Q: The target is the lipase helper protein from Pseudopedobacter, possibly just one domain of it: MKRFFVTASLAMGLLMSAYAQDQKPAVKIPYYSQEFLDELKATPEQKAAINKLMDDFKAESKKVKANTALSEDEKKAEIAKLTKDRTAAYYKVLNEEQNQYIKTKRKQLATEATQTN
The starting antibody Fv, with its heavy (HC) and light (LC) chains each numbered sequentially, is: VH: DVQLQESGPSLVKPSQTLSLTCSVTGDSITDNYWSWIRKFPGNRLEYMGYVEPDGDTDYNPSLKSRISITRDTSKNQYYLDLNSVTTEDTATYYCANRLLEYWGQGTLVTVSA VL: DIVLTQSPATLSVTPGNSVSLSCRASQSVRILLHWYQQKSHESPRLLIKAASIRASGIPSRFSGSGSGTDFTLSINSVETEDFGMYFCQQDYGGQITFGGGTKLEIK

The predicted pose of the binder on its target:
């Protein structure tokens, strides 16, 4: 049984996974780019929070990779956990309209990749 | 525009199954993640679990042996079943989206002989 | 599980004064800490998300700060409609938990 935080975030990842497997020239959504945040009409406060999420992820990932007490499998598991937490927080920072925009964009990109194959 | 409304019995006897319905309007049940939360007397909130767009679930480990969250996409509803209740399950039950942004009004369920 | 400890349990304030409510996590939750208001006979209302982002429609007198283990909800110039319960909530580490709440009441 999947944890709430991780499972909700991965719904988009599951669709993108099928999308990537077709090897079509598919546009991935650049979630953390300034261009995409402008497309979402993210506020300065939302942008700052999202940038903080990425900065924290990078800092924590670096600590995990440098931790000699962890096996390589343990490092992978910790990085996966950090990634899942970052993803859920990304959607939490956004409002419902912005989240709906992403949902619609993902569906449109998946449909276009299938049709243009 | 998303609205959630709980319905179900207000009184359940010990050892029975507590069954609640959440009716969702303004969104399709298959387009979001939907959760149950409860608030005990004394203001303690507990997250119970959720159902995914594909029907998979994730439950609070403390409830895992007793809880079931299901849905009926044709009715745009999702459900809580909590088995083998005791008086300790007396609480106000809320449905909400996964991100806990939209909440139903809550329904008080009393477990009493 | 990550335990969230809110203090004080009850906070009495005269309308027009400012207050700060505390939430402490048993381990770092980075910025994944959110604040809710619940008035009598109402469902919880999301106020602050990701430590500092006001939710849609929340007045600017509400603000949040902190990261890691220590978080603060501040209310400038408390208004009469602000009285009620306040909860913090975290969603780091796979299990959602809530704080025990702070009751904000009229002095």
């Amino acid at each position: 049984m999947k944890r709430f935080f991780v499972t909700a975030s991965l719904a988009m990842g599951l669709l993108m996974s099928a999308y990537a497997q077709d090897q079509k020239p598919a546009v991935k959504i650049p979630y953390y780019s300034q261009e995409f945040l402008d497309e979402l009409k993210a506020t300065p406060e939302q942008k700052a929070a999202i940038n903080k999420l990425m900065d924290d992820f990078k800092a924590e990932s670096k600590k995990v990779k440098a931790n000699t007490a962890l096996s390589e499998d343990e490092k992978k598991a910790e990085i996966a956990k950090l990634t899942k937490d970052r993803t859920a927080a990304y959607y939490k920072v956004l409002n419902e309209e912005q989240n709906q925009y992403i949902k619609t964009k993902r569906k449109q990109l998946a449909t276009e990749a299938t049709q243009t194959n | 525009d998303v609205q959630l409304q709980e319905s179900g019995p207000s009184l359940v006897k010990p050892s029975q199954t507590l069954s609640l319905t959440c009716s969702v309007t303004g969104d399709s049940i298959t387009d979001n993640y939907w959760s149950w939360i409860r608030k005990f007397p004394g203001n303690r909130l507990e997250y119970m679990g959720y159902v995914e767009p594909d029907g998979d679930t994730d439950y609070n480990p403390s409830l895992k042996s007793r809880i079931s969250i299901t849905r009926d996409t044709s009715k745009n509803q999702y459900y809580l079943d909590l088995n083998s209740v005791t008086t300790e399950d007396t609480a106000t039950y809320y449905c909400a989206n996964r991100l806990l942004e939209y909440w139903g009004q809550g329904t008080l369920v009393t477990v009493s002989a | 599980d990550i335990v969230l400890t809110q203090s004080p349990a009850t906070l009495s304030v005269t309308p027009g004064n400012s207050v700060s409510l505390s939430c402490r996590a048993s381990q770092s939750v980075r910025i994944l800490l959110h604040w809710y208001q619940q008035k009598s006979h109402e469902s919880p209302r999301l106020l602050i998300k990701a430590a500092s982002i006001r939710a849609s429609g929340i007045p600017s007198r509400f603000s949040g700060s902190g990261s890691g283990t220590d978080f603060t909800l501040s209310i400038n110039s408390v208004e009469t409609e602000d009285f009620g319960m306040y909860f913090c909530q975290q969603d780091y580490g796979g299990q959602i938990t809530f704080g025990g709440g702070t009751k904000l009441e009229i002095k």

A: All structures and binding effects here are inferred by computation, not observed.

Q: Would lysine in place of HC Arg98 help or hurt the interaction?

A: Hurt, badly, the prediction says. This CDR-H3 arginine only grazes target Ala88, yet the lysine variant has no reliable pose. So faint a contact doesn't explain the loss.

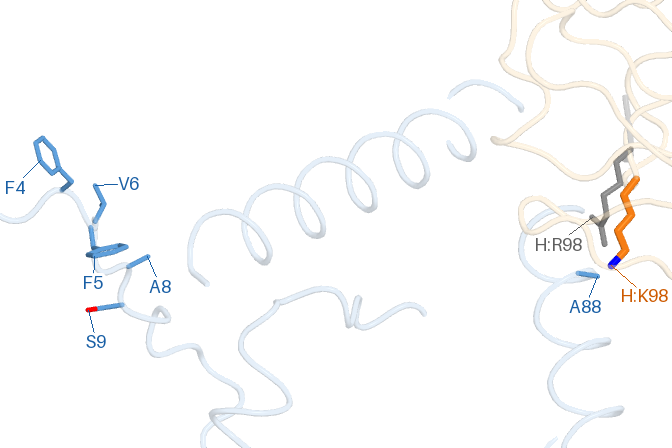
Lysine (new side chain, orange) in place of HC Arg98 (old, gray), with target residues including Phe5 and Ala88 in blue. In every panel, a dashed line is a polar contact in that particular model; the discussion ignores those that don't recur across predictions.

Q: Is proline in place of HC Leu99 something I'd regret ordering?

A: Probably; predicted binding gets much worse. The leucine packs against target Tyr91 and Lys92, and its backbone hydrogen-bonds to that lysine. Proline is shorter, restricts the backbone and lacks an amide hydrogen, which may be why no convincing complex forms.

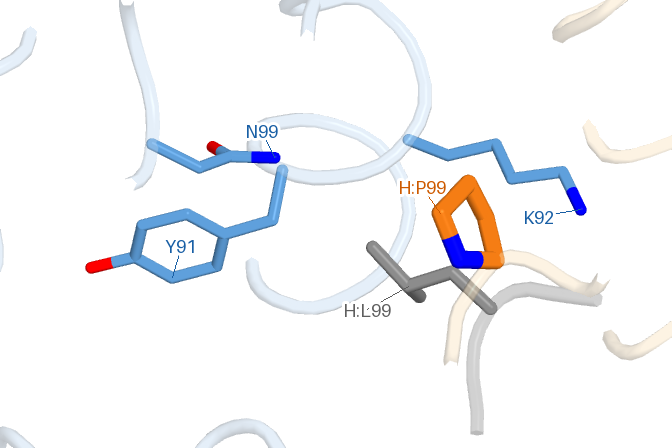
Proline in place of HC Leu99, overlaid on the earlier pose, with target Tyr91 and Lys92.

Q: Does tyrosine in place of LC Asp91 favour or disfavour binding?

A: It strongly disfavours predicted binding. This CDR-L3 aspartate lightly touches target Asp85 and Lys92, and the variant's placement is uncertain. Losing a negative charge near the lysine, or adding bulk, could be responsible.

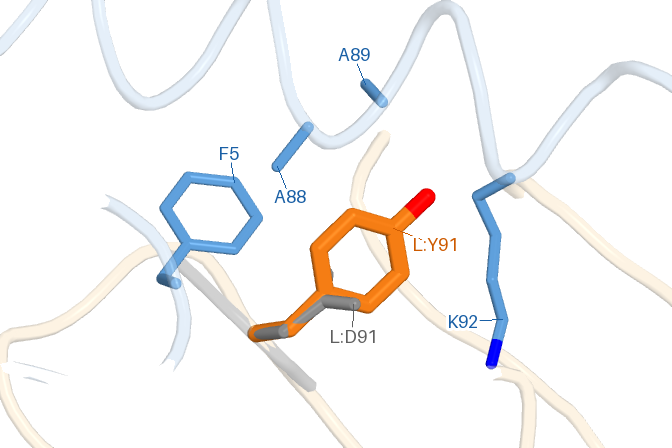
Tyrosine in place of LC Asp91, overlaid on the earlier pose, with target Ala88, Ala89 and Lys92.

Q: Is the variant with histidine in place of HC Arg98, asparagine in place of LC Asp91 and phenylalanine in place of LC Gly93 an improvement?

A: No, a large predicted regression, with no dependable pose. All three original residues meet the target only marginally, the glycine at target Lys81 and Asp85. The blame can't be divided among them.

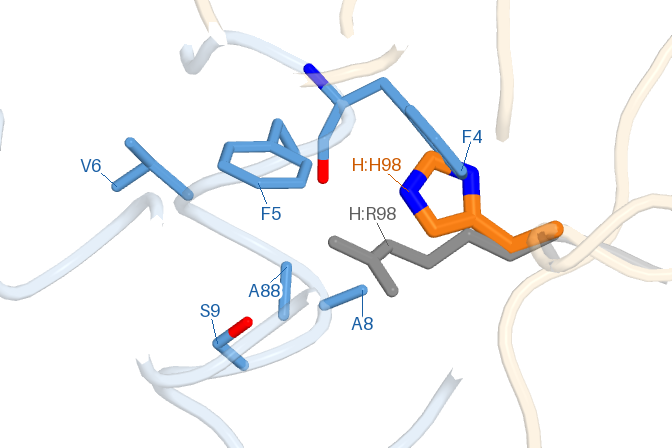
Histidine in place of HC Arg98, overlaid on the earlier pose, with target Phe5 and Ala88.

Q: Do lysine in place of HC Thr57, leucine in place of LC Ala50 and asparagine in place of LC Gly94 make a better or worse binder?

A: A much worse one, as modelled. Originally the threonine brushes target Lys2, the alanine brushes target Val93, and the glycine's backbone hydrogen-bonds to target Arg3. Each replacement is larger, but without a trustworthy pose no culprit emerges.

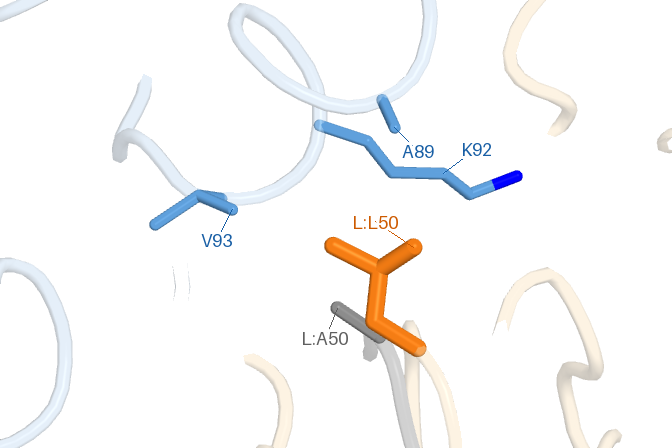
Leucine in place of LC Ala50, with target Ala89, Lys92 and Val93.

Q: Would glycine in place of HC Asp31, tyrosine in place of HC Leu99 and leucine in place of HC Glu101 help or hurt?

A: Hurt, severely, by prediction, and the pose is again unresolved. The aspartate just reaches target Lys103, and the glutamate has no lasting contact. Disturbing the leucine's fit against target Tyr91 and Lys92 is a plausible cause, though not isolated here.

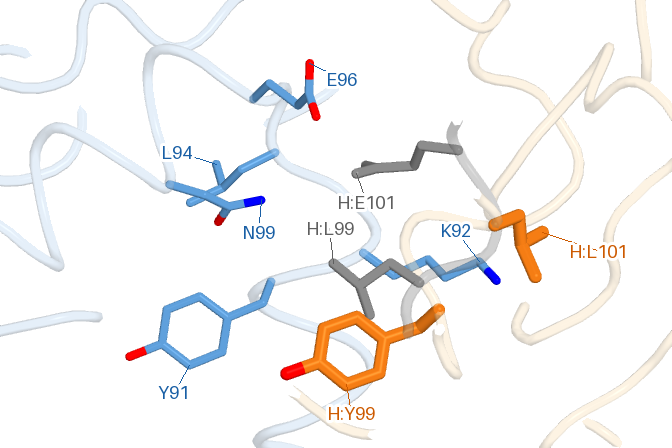
Tyrosine in place of HC Leu99 and leucine in place of HC Glu101, with target Tyr91, Lys92 and Glu96.

Q: Would I regret ordering leucine in place of LC Ile53?

A: No, it improves predicted binding and becomes the baseline. The CDR-L2 isoleucine lies against target Glu45, Gln46 and Ala49; in a shifted pose, leucine lies against target Glu45 and Val93. Branching farther from the backbone may help it reach that hydrophobic valine.

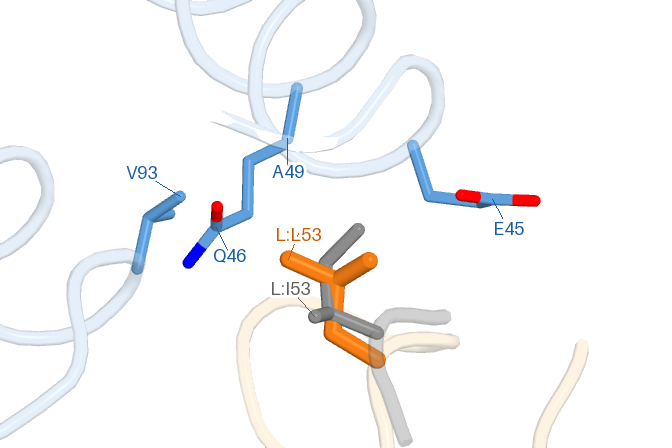
Leucine in place of LC Ile53, with target Glu45, Gln46, Ala49 and Val93.

Q: Comment on whether tyrosine in place of LC Gly94 favours binding.

A: It heavily disfavours it in the model. Where glycine skims target Asp85, tyrosine hydrogen-bonds to target Glu78 and packs on target Lys81. The pose moves, and contacts appear elsewhere, including salt bridges to target Lys92 and Lys103. However, HC Asp58 loses its salt bridge to target Lys84, LC Leu46 leaves target Lys92, and LC Gly93 loses its backbone bond to target Asp85. The ring seems to displace more than it repays.

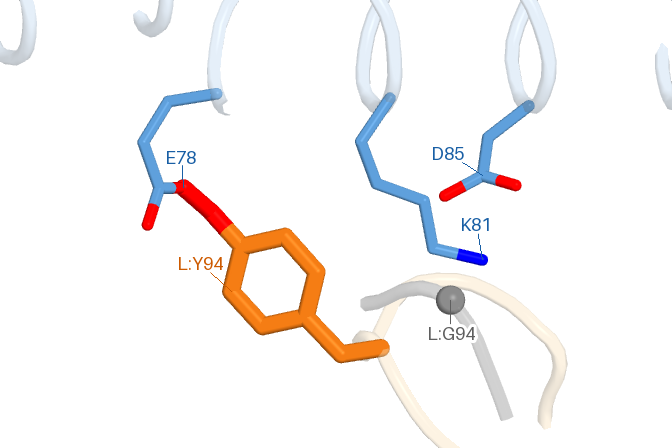
Tyrosine in place of LC Gly94, with target Glu78, Lys81 and Asp85.

Q: Does leucine in place of LC Gly93 represent an improvement?

A: Yes, a predicted improvement, carried into the baseline. The backbone hydrogen bond to target Asp85 survives, the new side chain meets target Leu82, and LC Leu32 now rests against target Asp85. The likely benefit is burying hydrophobic surface that glycine cannot cover.

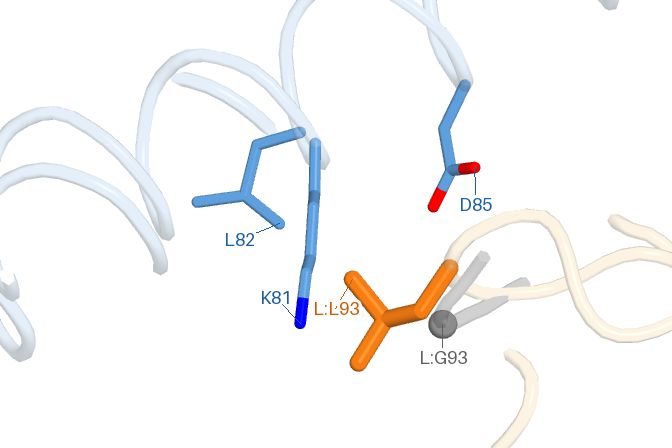
Leucine in place of LC Gly93, with target Lys81, Leu82 and Asp85.

Q: Is the binder better or worse with aspartate in place of both HC Asn32 and HC Tyr33, plus lysine in place of HC Arg98?

A: Neither; predicted binding stays comparable, so the baseline stands. The asparagine's faint touch on target Ser17 and the tyrosine's packing on target Tyr19 disappear, and neither residue at HC 98 holds a stable contact. Lysine there is thus tolerated in this setting, unlike in the starting design.

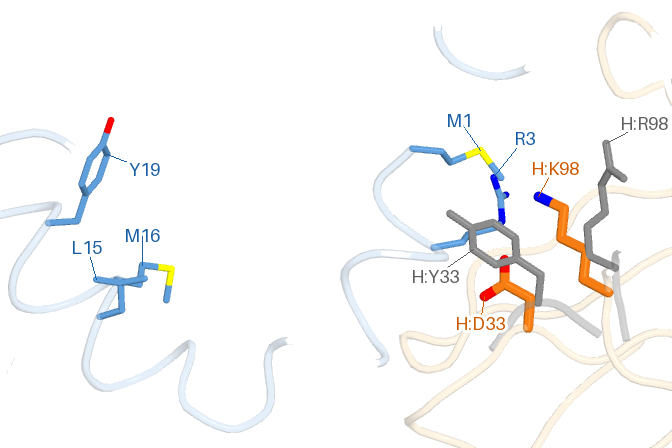
Aspartate in place of HC Tyr33 and lysine in place of HC Arg98, with target Leu15, Met16 and Tyr19.

Q: Would serine in place of HC Pro53 help or hurt?

A: Neither, really, in the prediction, and it isn't kept. The pose shifts, but neither residue at this CDR-H2 position consistently reaches the target.

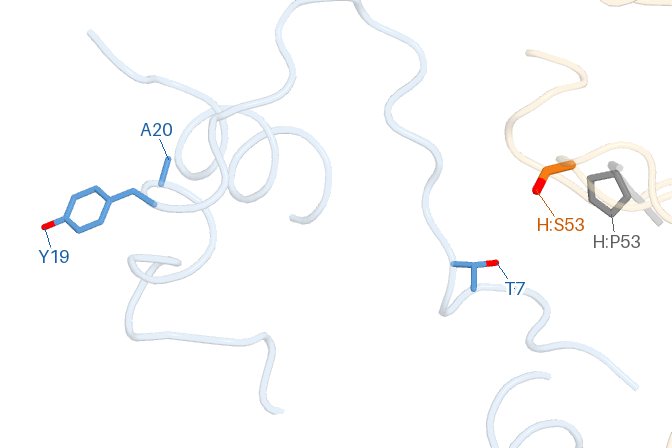
Serine in place of HC Pro53, with target Thr7, Tyr19 and Ala20.

Q: Would I regret phenylalanine in place of HC Tyr33, leucine in place of LC Ile31 and isoleucine in place of LC Leu32?

A: Probably; computed binding falls sharply. HC 33 leaves target Tyr19, LC 31 keeps target Ala49 and Lys52 but loses target Leu53, and LC 32 loosens on target Asp85. As the pose moves, LC Arg30 and LC Tyr92 lose their contacts with target Glu60. Shape in CDR-L1 may matter, but the changes are confounded.

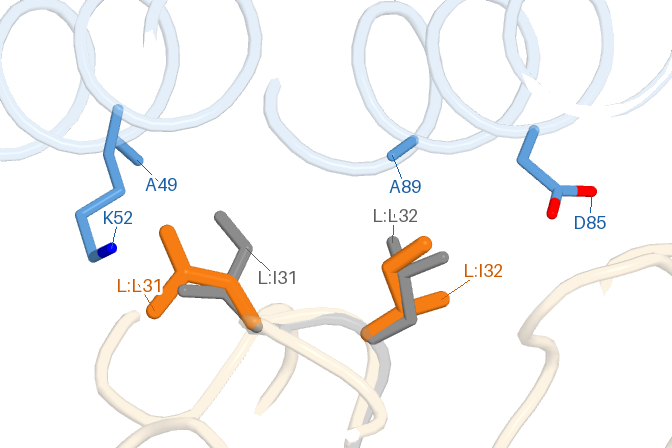
Leucine in place of LC Ile31 and isoleucine in place of LC Leu32, the old binder overlaid on the new pose, with target Ala49, Lys52 and Asp85.

Q: Does aspartate in place of HC Tyr33, alone, favour or disfavour binding?

A: It is predicted to do neither, and the baseline holds. Packing on target Tyr19 goes, while HC Glu52 gains a salt bridge with target Lys84. The two may offset each other.

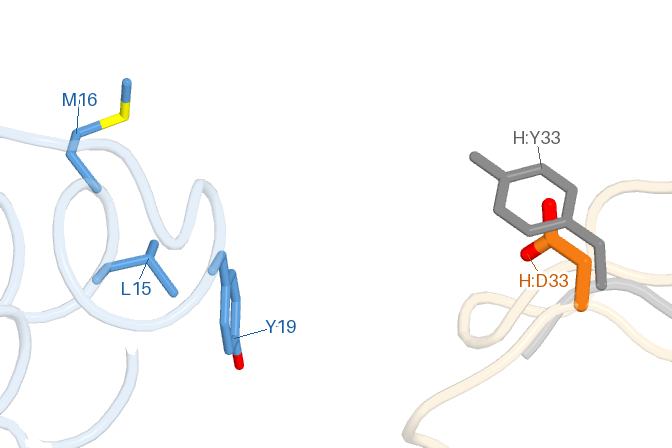
Aspartate in place of HC Tyr33, with target Leu15, Met16 and Tyr19.

Q: Is aspartate in place of HC Asn32, alone, an improvement?

A: No; expected binding is neither better nor worse, so it is set aside. The pose shifts, and this CDR-H1 position trades a glancing contact with target Ser17 for packing on target Leu10, which offers the charge no partner.

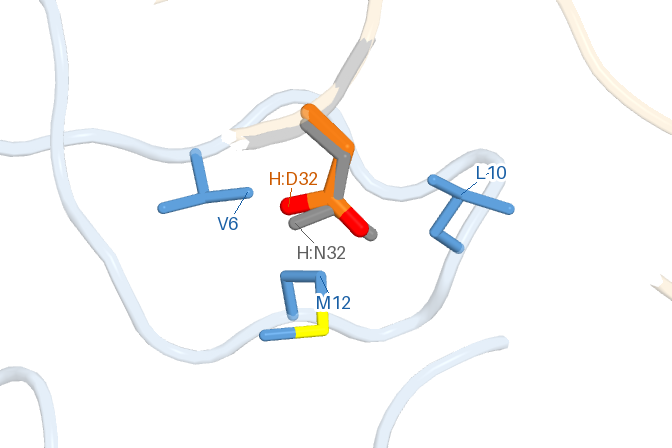
Aspartate in place of HC Asn32, the old binder overlaid on the new pose, with target Val6, Leu10 and Met12.

Q: Does leucine in place of LC Ile31, alone, make a better or worse binder?

A: A far worse one, by prediction. Isoleucine spans target Ala49, Lys52 and Leu53, whereas leucine retains only the lysine. LC Leu46 also leaves target Lys92, although LC Asp91 gains a salt bridge to it. This patch seems to need isoleucine's branch close to the backbone.

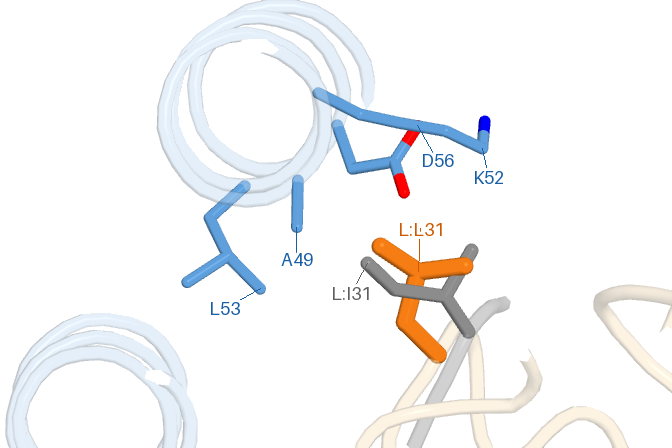
Leucine in place of LC Ile31, with target Ala49, Lys52, Leu53 and Asp56.

Q: Would aspartate in place of both HC Asn32 and HC Tyr33, with alanine in place of LC Gly94, help or hurt?

A: Help, the prediction says, and this becomes the baseline. HC Asp32 now packs against and hydrogen-bonds to target Tyr19. HC Asp33 keeps packing there and hydrogen-bonds to target Ser17 and the backbone of target Ala18. The alanine preserves glycine's backbone bond to target Asp85. HC Glu52, Asp54 and Arg98 also engage target Ser17, Leu15 and Tyr19 respectively, while LC Leu53 gives up a contact with target Gln46. Carboxylates plausibly suit that loop's hydrogen-bond donors, but each aspartate alone is neutral and alanine is never tried alone, so the credit is shared.

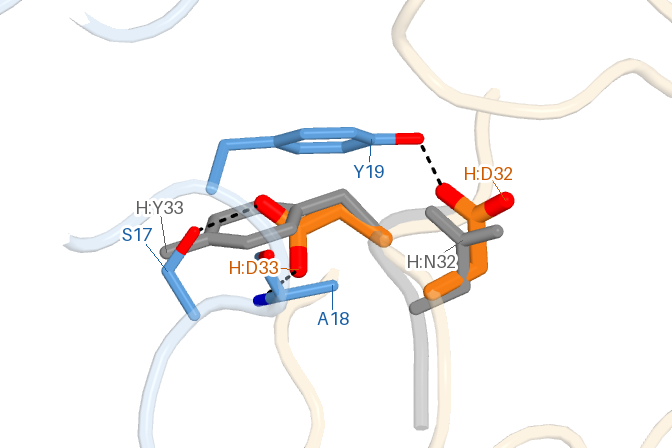
Aspartate in place of HC Asn32 and HC Tyr33, the old binder overlaid on the new pose, with target Ser17, Ala18 and Tyr19.

Q: Which design comes out best?

A: That one, with a confidently modelled interface and far better predicted binding than the start. It carries HC Asp32 and Asp33 and LC Leu53, Leu93 and Ala94: VH: DVQLQESGPSLVKPSQTLSLTCSVTGDSITDDDWSWIRKFPGNRLEYMGYVEPDGDTDYNPSLKSRISITRDTSKNQYYLDLNSVTTEDTATYYCANRLLEYWGQGTLVTVSA VL: DIVLTQSPATLSVTPGNSVSLSCRASQSVRILLHWYQQKSHESPRLLIKAASLRASGIPSRFSGSGSGTDFTLSINSVETEDFGMYFCQQDYLAQITFGGGTKLEIK

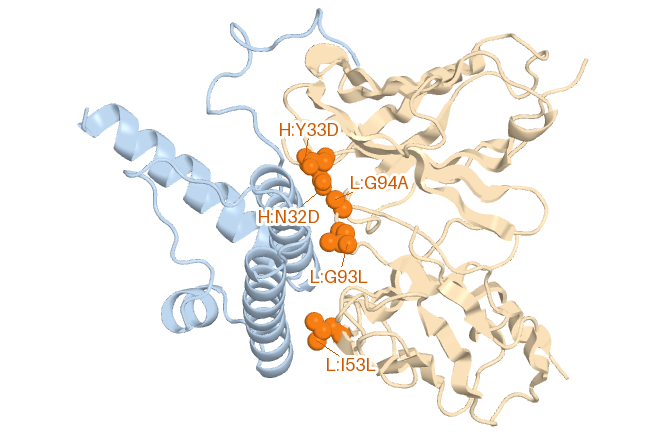
The final complex, with the target pale blue, the binder pale orange and side chains that differ from the start as orange spheres.

Q: What does this target want from a binder?

A: The predictions favour enclosing target Lys92 with HC Leu99 and LC His34, Tyr36, Leu46 and Lys49. On the target's helices they favour precisely shaped aliphatic side chains: isoleucine at LC 31 for Ala49, Lys52 and Leu53, leucine at LC 53 for Val93, and leucine at LC 93 for Leu82.

Around these, opposite charges pair up: LC Arg30 with target Glu60, HC Asp58 with target Lys84, and HC Asp31 with target Lys107. Aspartates at HC 32 and 33 suit the target's Ser17 to Tyr19 loop, though the gain appears only alongside LC Ala94 and HC Arg98.

The predictions argue for keeping LC 94 small, and against proline at HC 99, tyrosine at LC 91 and leucine at LC 31. Even an isomer swap, or a change that adds contacts, can weaken predicted binding.